# Side-chain edits to a minibinder against an amphioxus perlucin-like protein

The starting design is a 75-residue minibinder, modelled with four strands and a connecting loop laid against its target, a perlucin-like protein from Branchiostoma floridae. However plausible they appear, the structures and binding effects described here are computed rather than measured.

Target sequence: MSCNHGYSFRYPETCHFSCNHGYHLYAGSTSRTCRADRTWSGSAARCCPGGYKYYQPSQLCYKAFNQQSDYTSAAATCSSGGGTLAIPRDAGINTFLINLKNAVDSKAWFWFGLTDRDQEGSWVWADGVALGHFNQWGPGRPDNATKNEDCALYWPQKDNKWSDFPCSETSLKFICQVGT

Starting design: LNLDLDTKDPEFEKKLKEKLKENRDELKKEVGPGESLDLGNGMVFNRLQDGKYKVIYEVGDKHKTVTIEASELDQ

Predicted starting complex, target first:
Amino acid sequence: MSCNHGYSFRYPETCHFSCNHGYHLYAGSTSRTCRADRTWSGSAARCCPGGYKYYQPSQLCYKAFNQQSDYTSAAATCSSGGGTLAIPRDAGINTFLINLKNAVDSKAWFWFGLTDRDQEGSWVWADGVALGHFNQWGPGRPDNATKNEDCALYWPQKDNKWSDFPCSETSLKFICQVGT
Amino acid sequence: LNLDLDTKDPEFEKKLKEKLKENRDELKKEVGPGESLDLGNGMVFNRLQDGKYKVIYEVGDKHKTVTIEASELDQ
């Protein structure tokens, strides 16, 4: 954000907003005026990296990658972009991610950010929060009968319900999320 | 492509590889690197960027994977 005067205490003061290098504006105003009542005109800028899509209810950017990877490598790719594997914490986010991945490859399995790698049977989101009440597990899933590391995925052959599979599987694609 | 194979067959993986080999030209035409094809009965054929192929399938409540090397399909 840069302002005409370089000072934030004067009004009416017009400030210009641009996205950081490599980010693109998806919503909000590029020019905002501080009003006499200390409110801003317009709305806050919402920026996403190239190829990411903004989802307003979560205020996050998401991208489904057309790239096959194991879970650890997928997580590293998301992290290098400043984010994590996507977290479908509610039904709205879950539907948005499914639509996003279907535009990329509707038949492939996609990793998202949920695992029980640290403790078998205890599923944890990529941000460290335990799995809450919302889930979309498919028939018979998760399968906690083994002690192998398992990671969650979208299972298109069962209406994009969630499944679990060894995190070392390399044939899955993945979805990242990142802050604006 | 829909393969009529029984995943509970003790010889399933052998028969799967035979069917994939029989259909190799069609599979390579339909499925590019990084793409997938639904084979029916919950089976998914995956062509990997590194030249390998994988079929993911289900037996009971377990997901299973068969890895097929490029030489097994390319002859």

On the binder's fourth strand, H63 nestles among target W109, R141, W155 and F165 and forms hydrogen bonds with target R141 and S163. From the third strand, I56 rests on target W109 and F165, E58 lies against target W155, and K54 makes a salt bridge with target E169 and a hydrogen bond with target T170. The backbones of binder G34, R47 and D61 hydrogen-bond to target K173, Q68 and R141, respectively. Binder N46 and L48 both meet target S171, while binder S36 meets target K107 and binder V44 meets target Q157.

Each candidate is made from the running best and compared with it. All edits are to the binder.

## 1. I56V

The calculation disfavors I56V. In the starting design, this third-strand isoleucine lies against the aromatic rings of target W109 and F165. Valine is also branched and nonpolar but has one carbon fewer, so it may fall short of that surface. The candidate cannot be placed reliably on the target, which leaves this explanation an inference.

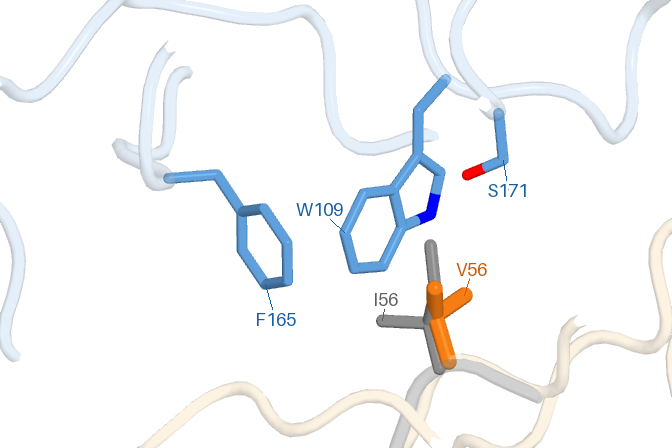
I56V near target W109, F165 and S171, with the old side chain in gray, the new one in orange and target residues in blue. Each close-up shows one of several predicted models, with close polar atoms joined by dashes; a bond that most other predictions lack is treated as absent in the text.

## 2. D61E

D61E is predicted to be tolerated, with no clear gain or loss. The binder's loop aspartate hydrogen-bonds through its backbone to target R141 and lies near the like charge of target D143. Glutamate preserves the backbone bond and is no longer close to that acid, but it still carries a negative charge, which may limit any relief. The edit is not carried forward.

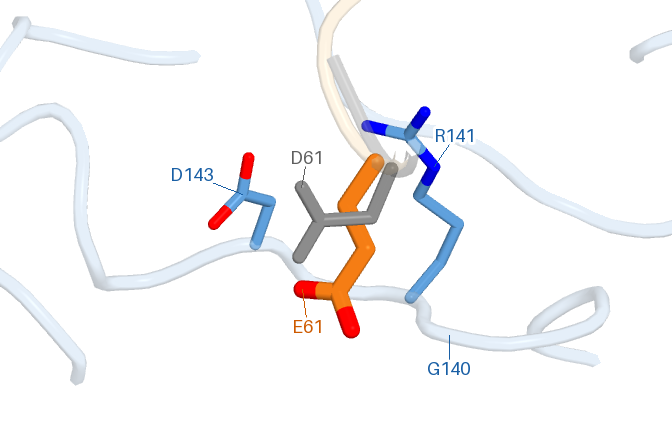
D61E beside target G140, R141 and D143.

## 3. H63E

Predicted affinity falls with H63E. The histidine contacts target W109, W155 and F165 while hydrogen-bonding to target R141 and S163, whereas the glutamate candidate has no dependable binding geometry. A flexible, charged side chain is probably a poor replacement for a flat ring here, since a carboxylate is costly to remove from water and enclose among aromatic residues.

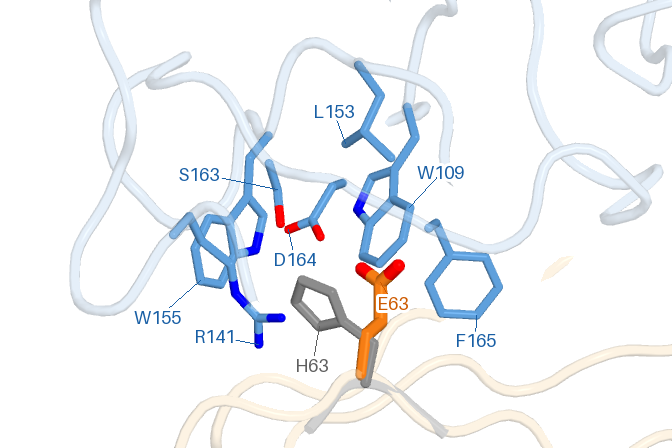
H63E, laid onto the earlier design's pose, among target W109, R141, L153, W155, S163, D164 and F165.

## 4. K62Y

K62Y is predicted to be damaging. This fourth-strand lysine only grazes target R141, D143, A145 and T146, and the tyrosine candidate yields no trustworthy arrangement, so direct contacts explain little. One possibility is that a positive charge is useful near target D143 even without close pairing.

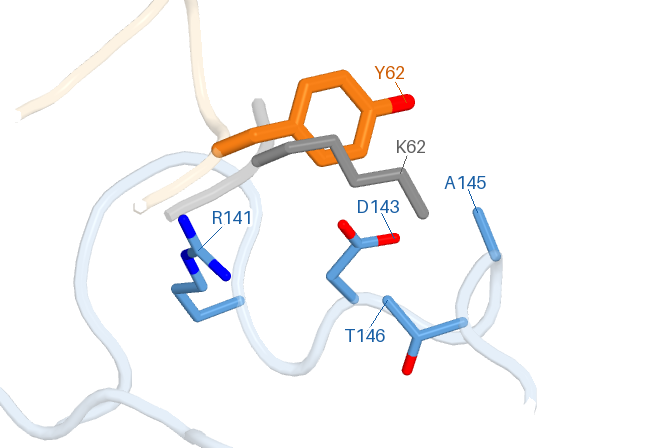
K62Y with target R141, D143, A145 and T146.

## 5. I56N

With I56N, predicted affinity falls. A polar amide replaces the hydrocarbon that covers target W109 and F165, and the binder's placement becomes uncertain. Asparagine would find few hydrogen-bond partners on those ring faces. Together with the valine result, this suggests that the position needs both bulk and nonpolar character.

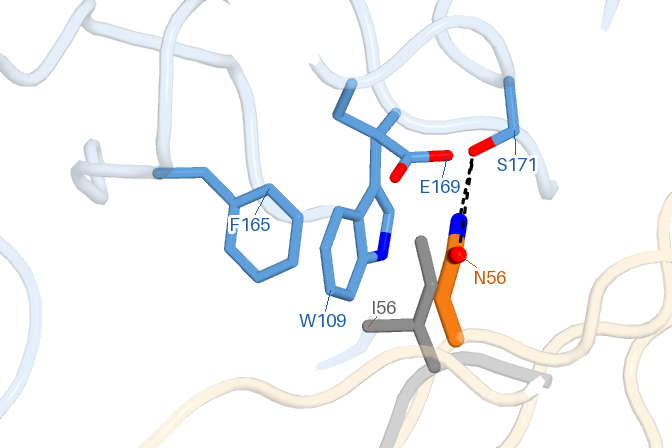
I56N near target W109, F165, E169 and S171.

## 6. D38Q/K64H

The pair D38Q/K64H is disfavored by the calculation. Binder D38, on the first strand, makes only glancing contact with target K107 and Q157, and binder K64, on the fourth, just brushes target F165. Each edit removes a charge, and the first may weaken an attraction to target K107. No reliable complex emerges, and the loss cannot be assigned to either edit. The starting design remains the running best.

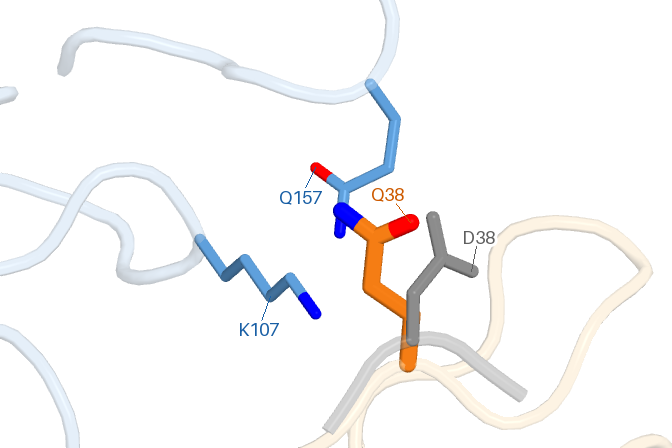
D38Q beside target K107 and Q157.

## 7. L48M

L48M is favored by the calculation. Leucine at this second-strand position contacts target S171, while methionine retains that contact and also reaches target Q68 and T170. Its longer, unbranched chain probably follows the contour of these loops more closely, since even polar residues offer carbon atoms to lie against. This candidate becomes the running best.

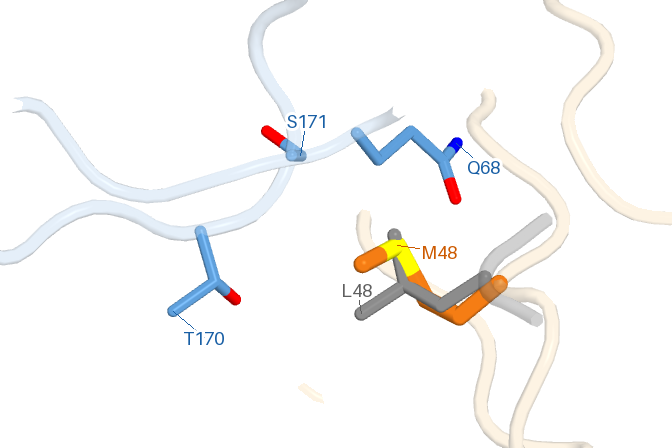
L48M with target Q68, T170 and S171.

## 8. R47H/M48H

Predicted affinity falls sharply with R47H/M48H. In the running best, binder R47 makes a backbone hydrogen bond to target Q68, and binder M48 spans target Q68, T170 and S171. With adjacent histidines on the second strand, the calculation settles on no convincing complex. A short, rigid ring may be unable to follow the surface as methionine does, although the loss of arginine could also contribute. Neither edit is kept.

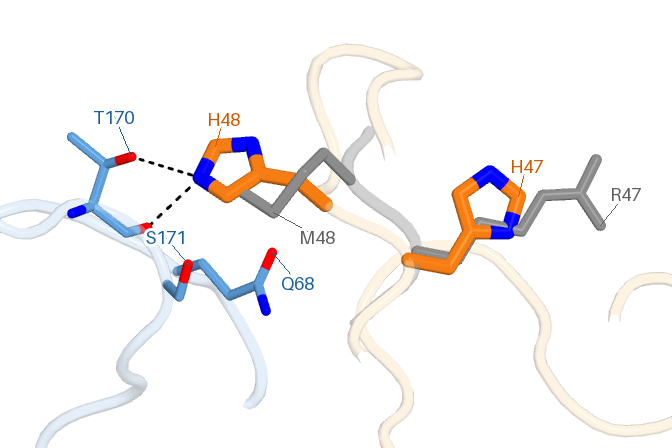
R47H/M48H near target Q68, T170 and S171.

## 9. Q49L/K54E

Q49L/K54E is predicted to be severely damaging. The binder's loop residue Q49 has only marginal contact with target Q68, but binder K54 pairs with target E169, hydrogen-bonds to target T170 and leans on target S171. Reversing that charge would set two acids side by side, which makes K54E the likelier cause. The edits are not separated, however, and the candidate's position on the target is unresolved.

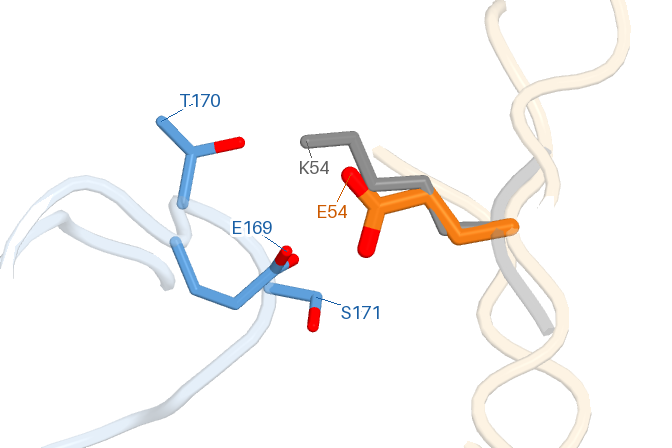
K54E, laid onto the earlier design's pose, beside target E169, T170 and S171.

## 10. N46Y

The calculation disfavors N46Y. On the second strand, tyrosine keeps the asparagine's contact with target S171, adds one with target A108 and hydrogen-bonds to the backbone of target W109. Elsewhere, binder R47 loses its backbone bond to target Q68, and binder S36 exchanges its contacts with target K107 and A108 for a hydrogen bond to target D105. The large ring appears to win local interactions at a greater cost to the surrounding fit.

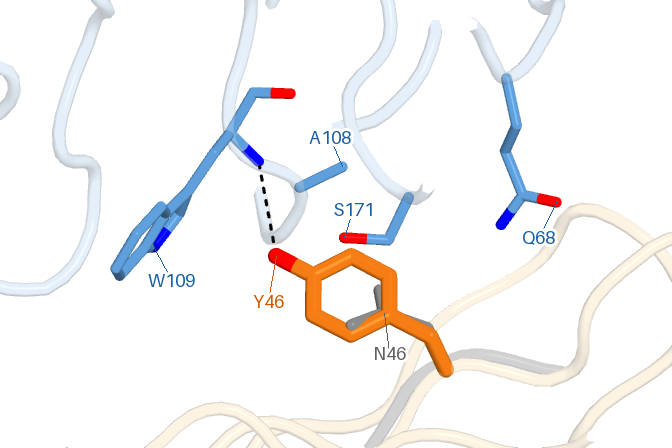
N46Y among target Q68, A108, W109 and S171.

## 11. D61N

Predicted affinity rises with D61N. Asparagine retains the backbone bond to target R141, and it also settles against target G140 and hydrogen-bonds to that residue's backbone. The amide is neutral and can donate a hydrogen bond, unlike the carboxylates of aspartate and glutamate, which may explain why it helps where D61E makes no difference. D61N joins L48M in the running best.

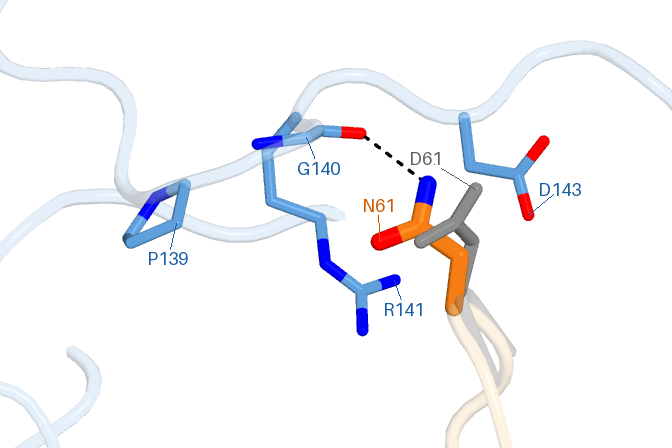
D61N beside target P139, G140, R141 and D143.

## 12. T65V

T65V is predicted to be advantageous. The fourth-strand threonine hydrogen-bonds to target E169, whereas valine, which has a methyl group in place of the hydroxyl, rests against target F165. An exposed hydrogen bond competes with water and is often worth little, so covering more of the aromatic surface is plausibly the better exchange. Valine also suits a strand well. The edit is carried forward.

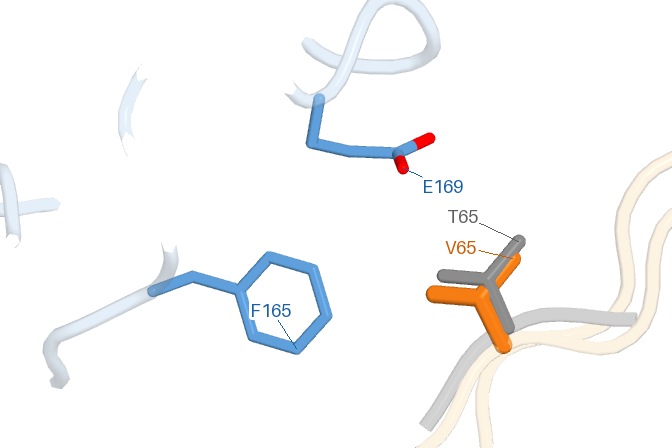
T65V with target F165 and E169.

## 13. I56A

I56A is strongly disfavored by the calculation. Like isoleucine in the running best, alanine touches target W109, but it offers only a methyl group. Binder H63 also loses its hydrogen bond to target R141, while binder V65 gains a contact with target E169. In keeping with the valine and asparagine results, the full isoleucine seems necessary to fill this space, and it may help hold nearby residues in position.

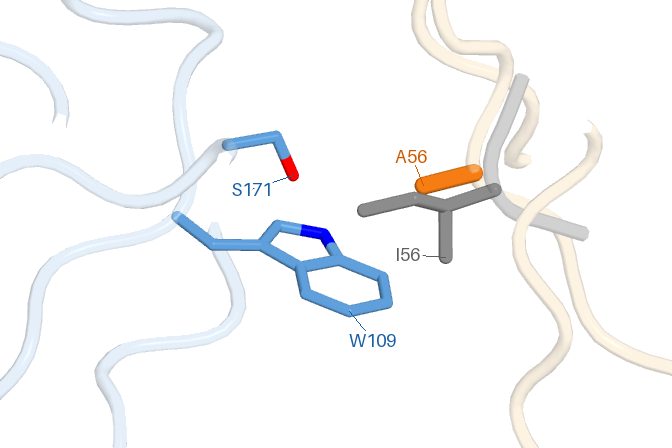
I56A near target W109 and S171.

## 14. D38V

With D38V, predicted affinity falls steeply. Both side chains lie against target K107, but valine cannot complement the lysine's positive charge. Farther away, binder K62 loses a salt bridge that it makes with target D143 in the running best. Weaker electrostatic attraction and a small shift of the binder may both contribute, although the local contacts do not account for so large an effect.

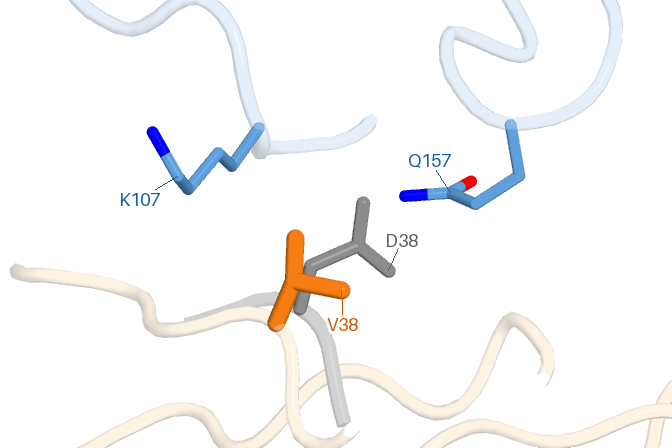
D38V beside target K107 and Q157.

## 15. A70P

A70P leaves predicted affinity essentially unchanged. Neither alanine nor proline makes a persistent contact with the target from this binder loop. Proline restricts the backbone, but the loop apparently accommodates it without consequence for the interface. The running best keeps its alanine.

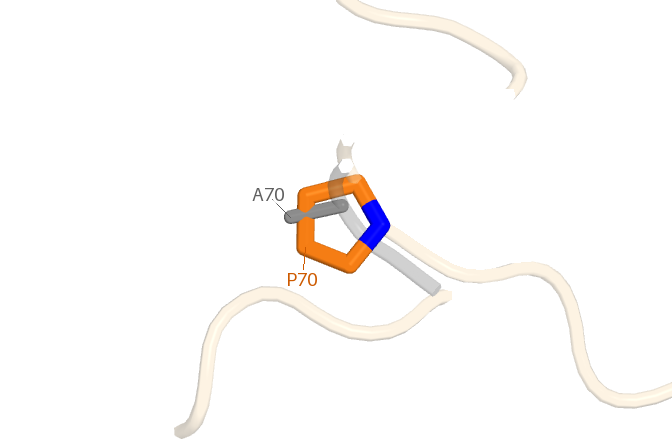
A70P, with no target residue close enough to be drawn.

## 16. H63L

H63L is predicted to be damaging. Leucine preserves the contacts with target W109, R141, W155 and F165, but the hydrogen bonds to target R141 and S163 disappear. A new salt bridge between binder E58 and target K158 does not make up the difference. Read alongside H63E, this suggests that the site prefers histidine's combination of a flat ring and polar nitrogens.

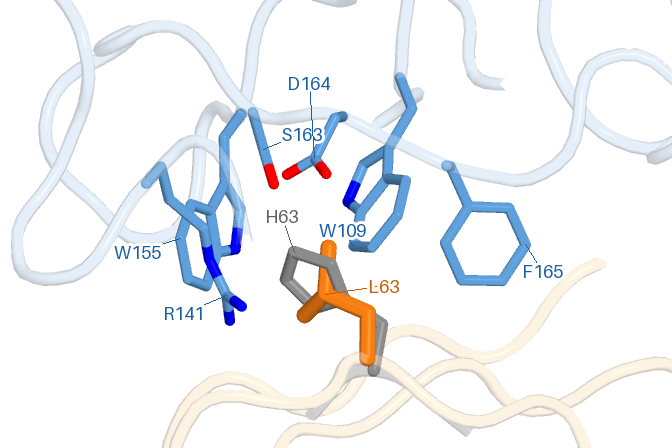
H63L among target W109, R141, W155, S163, D164 and F165.

## 17. G42V

The calculation neither favors nor disfavors G42V. Glycine in this binder loop scarcely reaches target Q157, whereas valine lies against target W155 and K158. The added contacts bring no evident benefit, perhaps because a branched residue strains a loop that suits glycine. The edit is not retained.

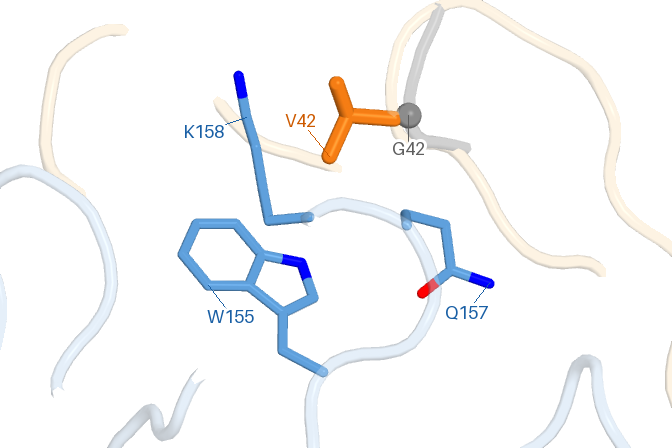
G42V near target W155, Q157 and K158.

## 18. D38E/V44L

Predicted affinity rises with D38E/V44L. At binder position 38, the aspartate's contact with target K107 gives way to a hydrogen bond from glutamate to target Q157. On the second strand, binder V44 rests on target W109, but leucine only skims target K107, A108, W109 and Q157. Binder S36 also loses its contacts with target K107 and A108.

Extending the acid while keeping its charge is a plausible source of the gain, since both candidates that neutralize position 38 are disfavored. Neither edit is tested alone, however, so the credit belongs to the pair, and both are carried forward.

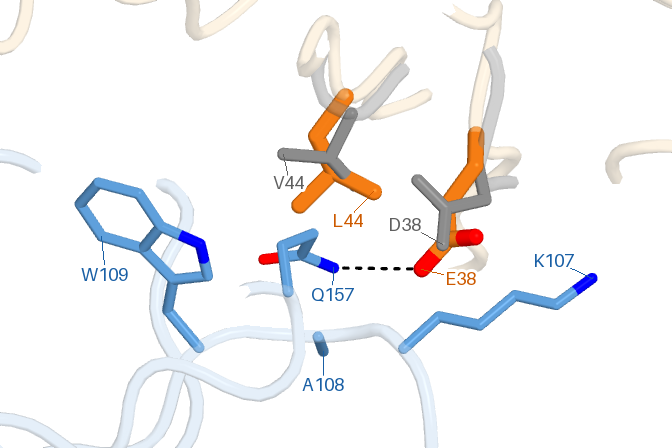
D38E/V44L with target K107, A108, W109 and Q157.

## The final design

The overall best is D38E/V44L/L48M/D61N/T65V. The calculation favors it over the starting design by a wide margin and models its interface with confidence.

Final sequence: LNLDLDTKDPEFEKKLKEKLKENRDELKKEVGPGESLELGNGMLFNRMQDGKYKVIYEVGNKHKVVTIEASELDQ

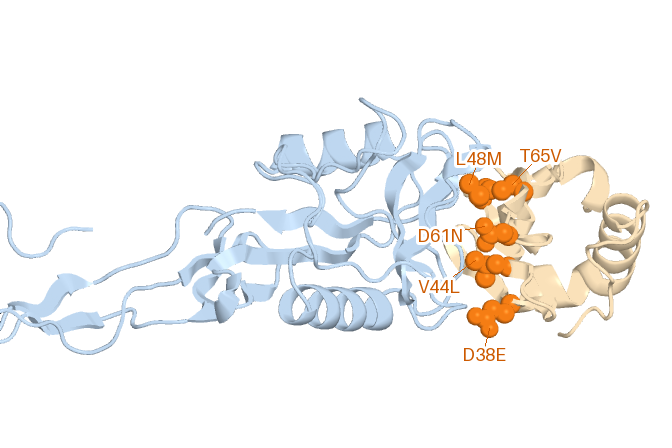
The final complex, with the target in pale blue, the binder in pale orange and the side chains that differ from the start as orange spheres.

## What this target wants from a binder

The predictions favor an interface built around target W109, W155 and F165. At binder position 63, they prefer a histidine that fits among these rings while hydrogen-bonding to target R141 and S163. Nonpolar side chains flank it, with isoleucine at position 56 against target W109 and valine at position 65 against target F165.

Around this center, the favored side chains match the target's loops in charge and reach. Binder K54 and K62 pair with target E169 and D143, and binder E58 pairs with target R141. A neutral amide at position 61 engages the backbone of target G140, and a flexible methionine at position 48 covers target Q68, T170 and S171. Position 38 appears to need an acid, with glutamate favored in combination with leucine at position 44. Backbone hydrogen bonds from binder positions 34, 47 and 61 are present in both the starting and final designs.

The predictions argue against a smaller or polar residue at binder position 56, glutamate or leucine at 63, valine at 38, and tyrosine at 46 or 62. Paired edits also caution against charge reversal at 54 and histidines at 47 and 48. Added contact does not by itself raise predicted affinity: the favored edits are all modest changes in size or chemistry that leave the central histidine's interactions in place.